Nanobody variants modelled against a bacterial thioesterase domain-containing protein

The starting design was a 118-residue nanobody that sat with all three complementarity-determining regions (CDRs) against its target, a bacterial thioesterase domain-containing protein. Every structure and binding outcome described here was computed rather than measured.

Target sequence: MNDTLKERLGLFGQHGYDRSLVGMEVLEAEGGRARARLPVGEPVQNLGGALHGGAVATLVDVVGTLAIMTADREGRPGVSTDLNVSWFSPAPGDSTVLVEATVLKSGRTLAFVQVDIRREKDGVLVAQGRMTKFLS

Starting nanobody: EVQLVESGGGLVQAGGSLRLSCAASGFTFSVNAMGWYRQAPGKQRVVVASIDLFGNTDYPDSVKGRFTISRDNAKNTVYLQMNSLKPEDTAVYYCAKLLYGGPGPDHWGQGTQVTVSS

Numbering is sequential along each chain, not by an antibody scheme, and residues belong to the nanobody unless marked as the target's. In CDR1, Thr28 and Val31 lay along the target strand from Val26 to Ala29. In CDR2, Asp52, Leu53 and Phe54 gathered around target Phe12, a loop residue. In CDR3, Lys97 formed a salt bridge with target Glu25, Tyr100 lay among mostly nonpolar residues, and the backbone from Tyr100 to Gly102 hydrogen-bonded to target loops.

The first design changed Tyr100 to Arg and Gly102 to Tyr. Relative to the start, it was predicted to bind far worse. Tyr100 had rested against target Phe12, Leu21, Met24 and Val62, and Gly102 had bonded to the backbone of target Gly23. The variant could not be placed reliably. Either a charge in those nonpolar surroundings or bulk at position 102 could have been responsible.

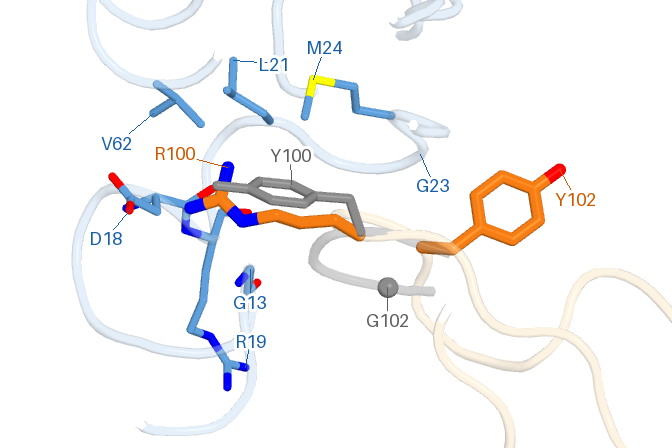
Tyr100 to Arg and Gly102 to Tyr, overlaid on the earlier pose near target Leu21, Gly23 and Met24, with old side chains gray, new ones orange and target residues blue. These views use one predicted model apiece and draw its polar contacts as dashes; the text follows the consensus of the predictions, so the two can differ.

With Tyr100 changed to Phe, the nanobody performed far better than the start in the prediction. The ring kept the same neighbours, and the backbone kept its bonds to target Gly23 and Met24. Elsewhere, Gly102 lost its hydrogen bond and Asp106 approached the like charge of target Glu25. These contacts did not explain the gain, though a largely hydrophobic site may prefer a ring with no hydroxyl to bury. Phe100 was carried forward.

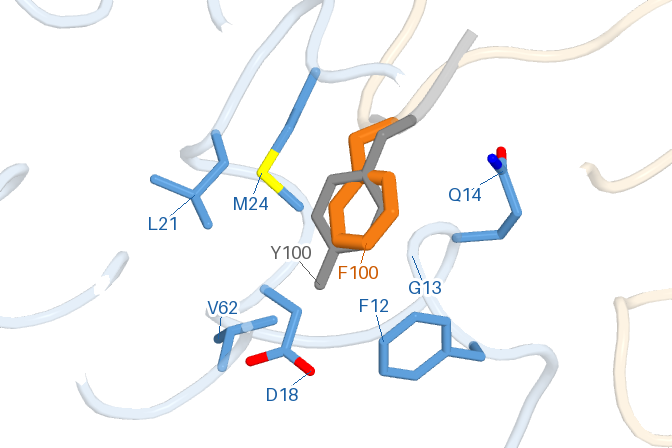
Tyr100 to Phe, among target Phe12, Leu21, Met24 and Val62.

After changing Gly101 to Leu, the expected affinity fell far below that of the best design so far. Gly101 had made a backbone hydrogen bond with target Gly13, whereas the variant had no dependable binding mode. The loop may need glycine's small size or flexibility here.

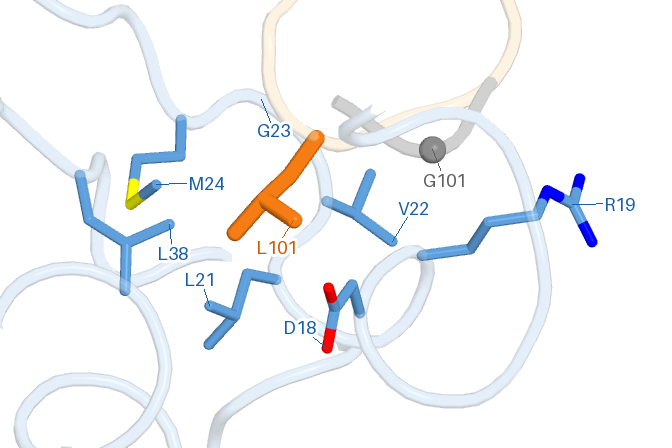
Gly101 to Leu, overlaid on the earlier pose near target Asp18, Leu21 and Gly23.

Changing Asp52 to Pro greatly weakened the modelled interface. In the best design so far, Asp52 formed a salt bridge with target Arg8, touched target Leu11 and Phe12, and hydrogen-bonded to the latter's backbone. Proline's side chain can supply neither polar interaction, which may be why no convincing complex emerged.

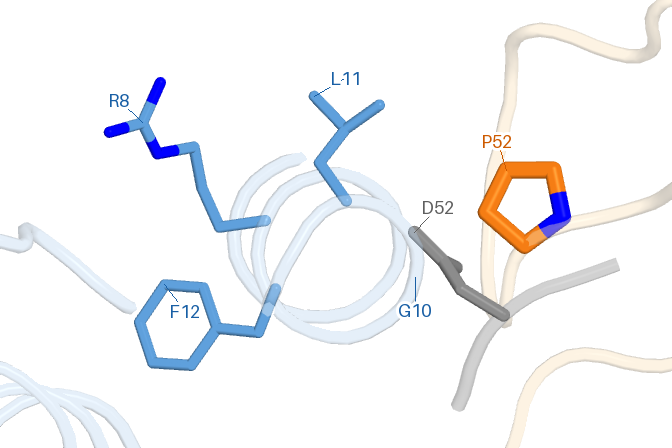
Asp52 to Pro, beside target Arg8, Leu11 and Phe12.

Changing Leu98 to Tyr would, on this prediction, make binding much weaker. Leu98 had only grazed target Gln14, and the variant's placement was uncertain, so the contacts offered little explanation. The larger ring may have disturbed the shape of CDR3.

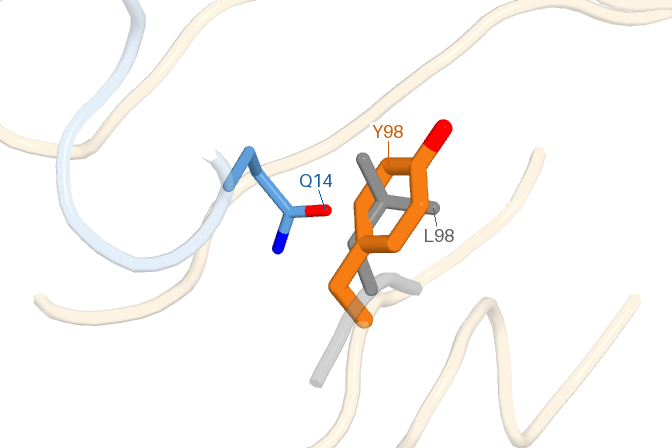
Leu98 to Tyr, overlaid on the earlier pose near target Gln14.

The next design changed Phe54 to Ser and was predicted to bind far worse than the best design so far. Phe54 had nestled against target Leu5 and Phe12 and the helical target residues Leu66 and Met69. Small, polar serine presumably could not cover this hydrophobic patch, and the nanobody found no well-defined position.

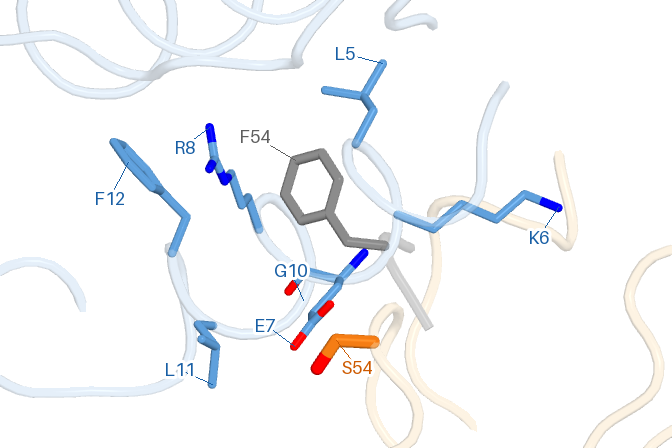
Phe54 to Ser, with target Leu5, Arg8 and Phe12.

A design combining Asn32 to Ile with Asp52 to Met performed far worse in the model than the best design so far. It gave up the side chains that hydrogen-bonded to the target backbone at Val26 and Phe12, along with the charge facing target Arg8. No trustworthy pose resulted, and the two effects could not be separated.

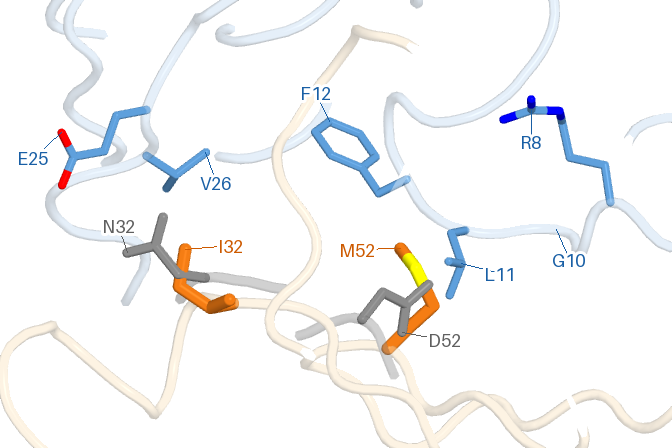
Asn32 to Ile and Asp52 to Met, with target Arg8, Phe12 and Val26.

With Gly101 changed to Trp, computed affinity trailed that of the best design so far by a wide margin. As with leucine, the backbone pairing with target Gly13 gave way to an uncertain arrangement, again suggesting little tolerance for a side chain.

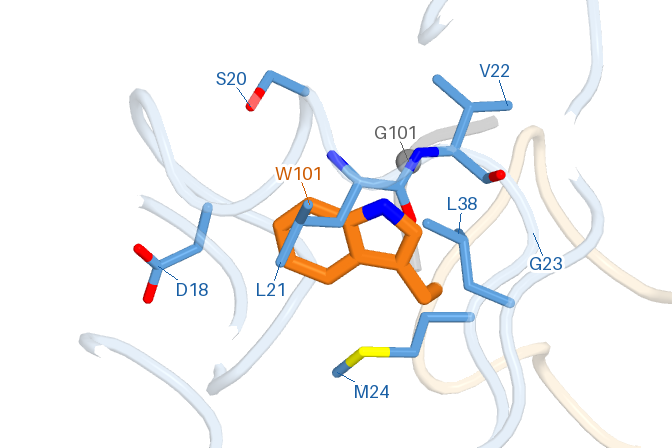
Gly101 to Trp, overlaid on the earlier pose near target Asp18, Leu21 and Met24.

Changing Phe54 to Tyr weakened the interface severely, according to the model. The nanobody shifted, Tyr54 kept only target Met69 from its former patch, and Phe100 lost touch with target Val62. The added hydroxyl was probably hard to accommodate among nonpolar neighbours.

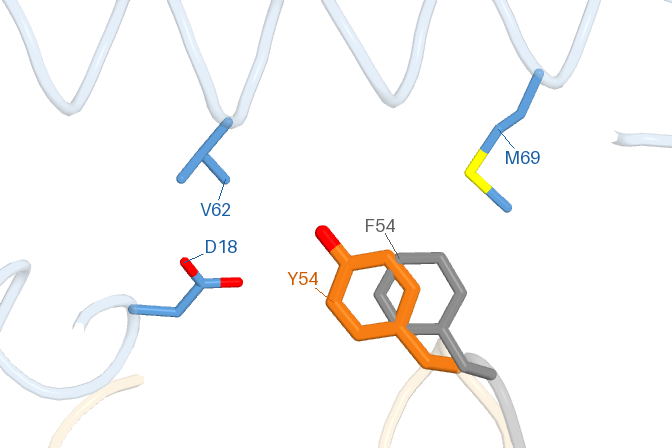
Phe54 to Tyr, with the earlier nanobody overlaid on the new pose near target Asp18, Val62 and Met69.

Changing Ala33 to Asn was predicted to make binding stronger. Alanine had made no consistent contact, whereas asparagine hydrogen-bonded to the backbone of target Phe12. Its amide seemed to give CDR1 a hold on a loop already engaged by the other CDRs. Asn33 was carried forward with Phe100.

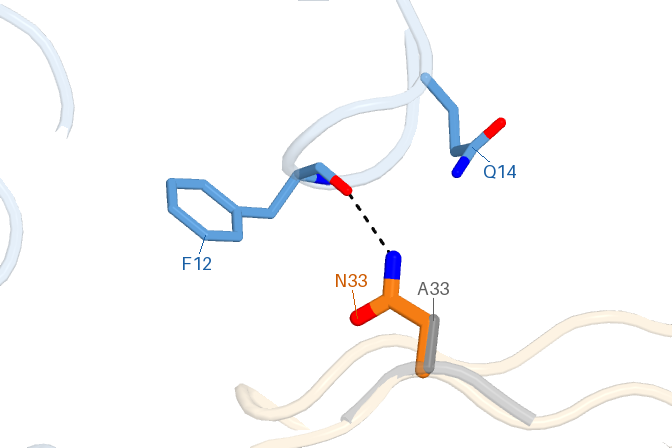
Ala33 to Asn, beside target Phe12 and Gln14.

Relative to this new best design, changing Leu99 to Gly gave far worse predicted binding. The backbone hydrogen bond to target Gln14 survived, but leucine's packing against target Gly23 and Glu25 disappeared. Glycine may also have loosened the loop immediately before Phe100.

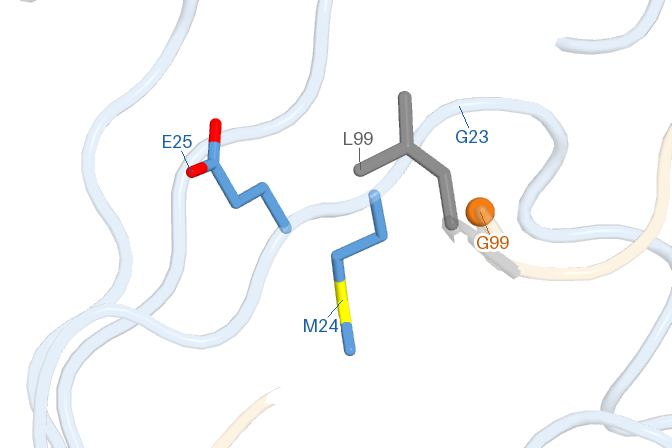
Leu99 to Gly, with target Gly23, Met24 and Glu25.

The design that changed Phe54 to Met and Gly101 to Pro performed far worse in the calculation than the best design so far, and its placement was unreliable. Methionine removed the ring facing target Phe12, Leu66 and Met69, while proline constrained the backbone that had paired with target Gly13. Either could have caused the decline.

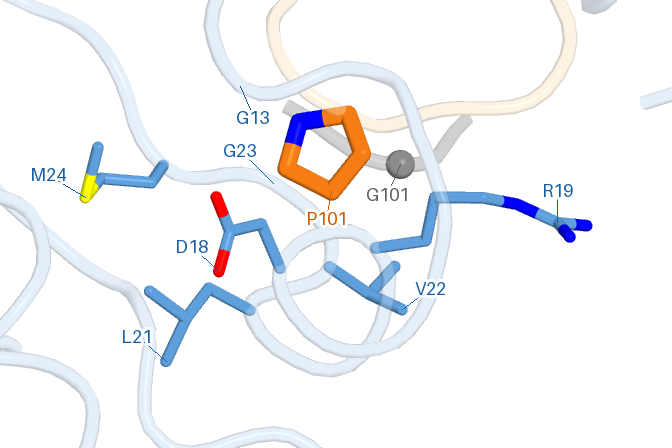
Gly101 to Pro, near target Gly13, Asp18 and Gly23.

With Asp52 changed to Asn, expected affinity lagged far behind that of the best design so far. Asn52 merely brushed target Leu9, Gly10 and Phe12, without the earlier salt bridge or hydrogen bond. Asn32 and Asn33 also lost their hydrogen bonds, and Leu53 parted from target Phe12. Because asparagine is nearly the same size as aspartate, the result pointed to the carboxylate as an anchor for this region.

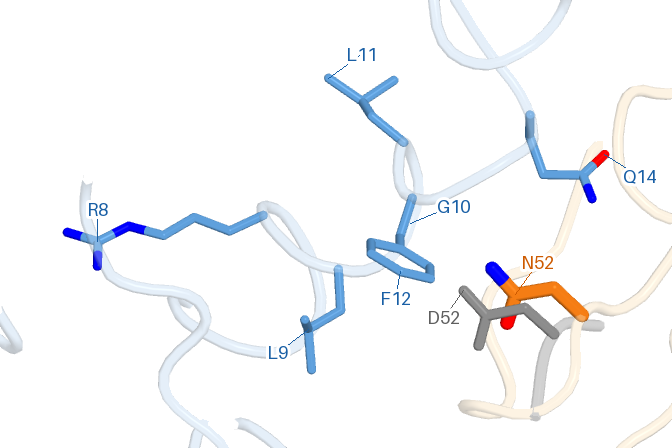
Asp52 to Asn, beside target Arg8, Leu9, Gly10 and Phe12.

Changing Asn56 to Gly left the modelled interface about as strong as before. Contact with target Arg8 was replaced by glancing contacts with target Met1 and Leu11, suggesting that the asparagine contributed little. The change was not kept.

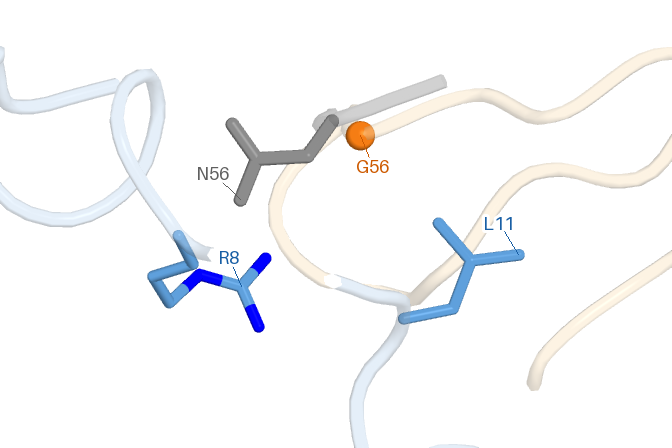
Asn56 to Gly, near target Arg8 and Leu11.

Changing Asp52 to Val together with Lys97 to Asn would, by the prediction, make binding much weaker. Val52 lay against target Gly10, Asn97 scarcely reached target Glu25, and Phe54 came away from target Phe12. Losing both salt bridges was a plausible cause, though the share of each was unknown.

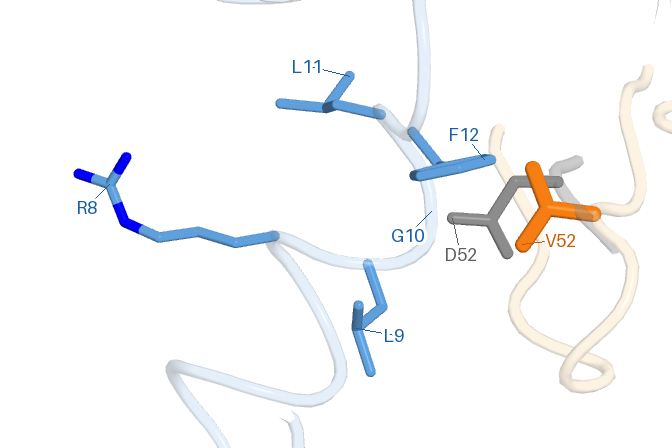
Asp52 to Val, with target Arg8, Gly10 and Phe12.

Phe54 to Tyr was tried again, now with Asn33 present, and was predicted to bind worse than the best design so far. Tyr54 retained target Phe12 and Met69 but exchanged target Leu66 for Arg8, while Val31 lost target Leu27. The penalty was smaller than before, but the patch still appeared to prefer phenylalanine.

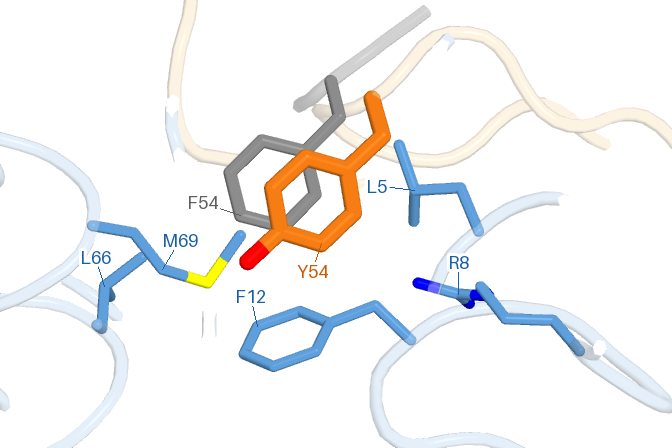
Phe54 to Tyr, among target Arg8, Phe12, Leu66 and Met69.

With Asn33 changed to His, the nanobody fared far worse in the model than the best design so far. Histidine kept the bond to target Phe12 and touched target Gln14, and Phe100 gained contacts with target Gln14 and Val26. However, Thr28 and Asn32 lost their hydrogen bonds to the target strand, and Asp52 no longer packed against target Phe12. The bulkier ring may have pushed CDR1 out of register.

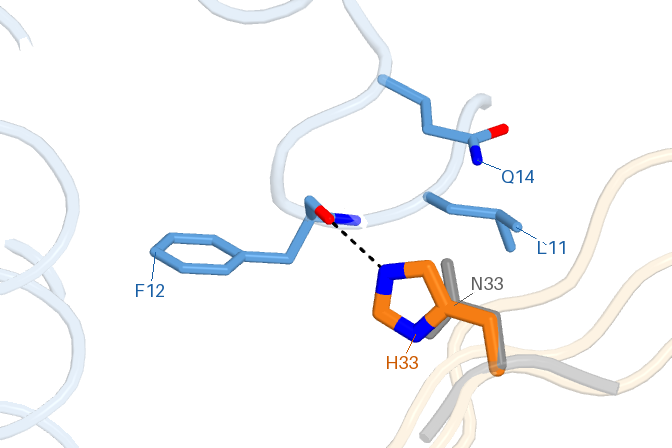
Asn33 to His, beside target Leu11, Phe12 and Gln14.

When Asn56 to Phe was combined with Lys97 to Arg, computed affinity exceeded that of the best design so far. Both positions kept their partners, Phe56 resting on target Arg8 and Arg97 pairing with target Glu25. Thr28 gained packing against target Leu27, while Asp58 lost contact with target Leu11. An aromatic ring can lie favorably against arginine, and arginine can engage both oxygens of a carboxylate, so either change might have helped. Both were kept.

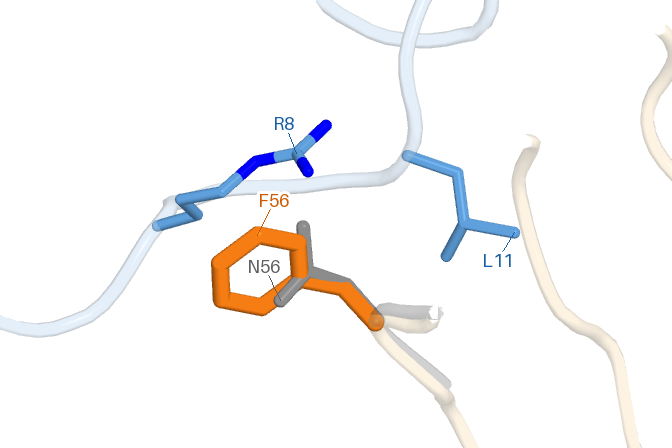
Asn56 to Phe, near target Arg8 and Leu11.

This design, carrying Asn33, Phe56, Arg97 and Phe100, was the best overall. It was predicted to bind far better than the start, and its interface was modelled with confidence.

Final nanobody: EVQLVESGGGLVQAGGSLRLSCAASGFTFSVNNMGWYRQAPGKQRVVVASIDLFGFTDYPDSVKGRFTISRDNAKNTVYLQMNSLKPEDTAVYYCARLLFGGPGPDHWGQGTQVTVSS

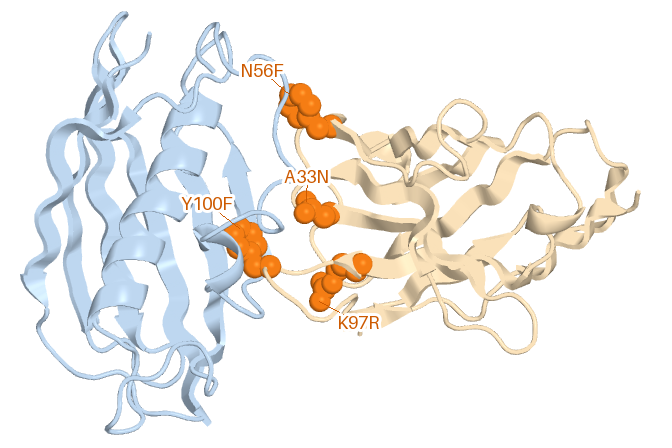
The whole final complex, with the target pale blue, the nanobody pale orange and side chains that differ from the start as orange spheres.

Against this target, the predictions favor phenylalanine at positions 54 and 100, covering the hydrophobic surfaces around target Phe12. They favor aspartate at 52 opposite target Arg8, a positive side chain at 97 opposite target Glu25, and asparagine at 33 to bond with the target backbone. Thr28, Val31 and Asn32 line the target strand, while CDR3 does best with leucines at 98 and 99 and glycine at 101. Position 56 is more permissive, with phenylalanine favored in combination with Arg97. The predictions argue against adding a hydroxyl to Phe54 or Phe100, removing the charge at 52, placing histidine at 33 or tyrosine at 98, stripping the side chain from 99, or adding bulk at 101.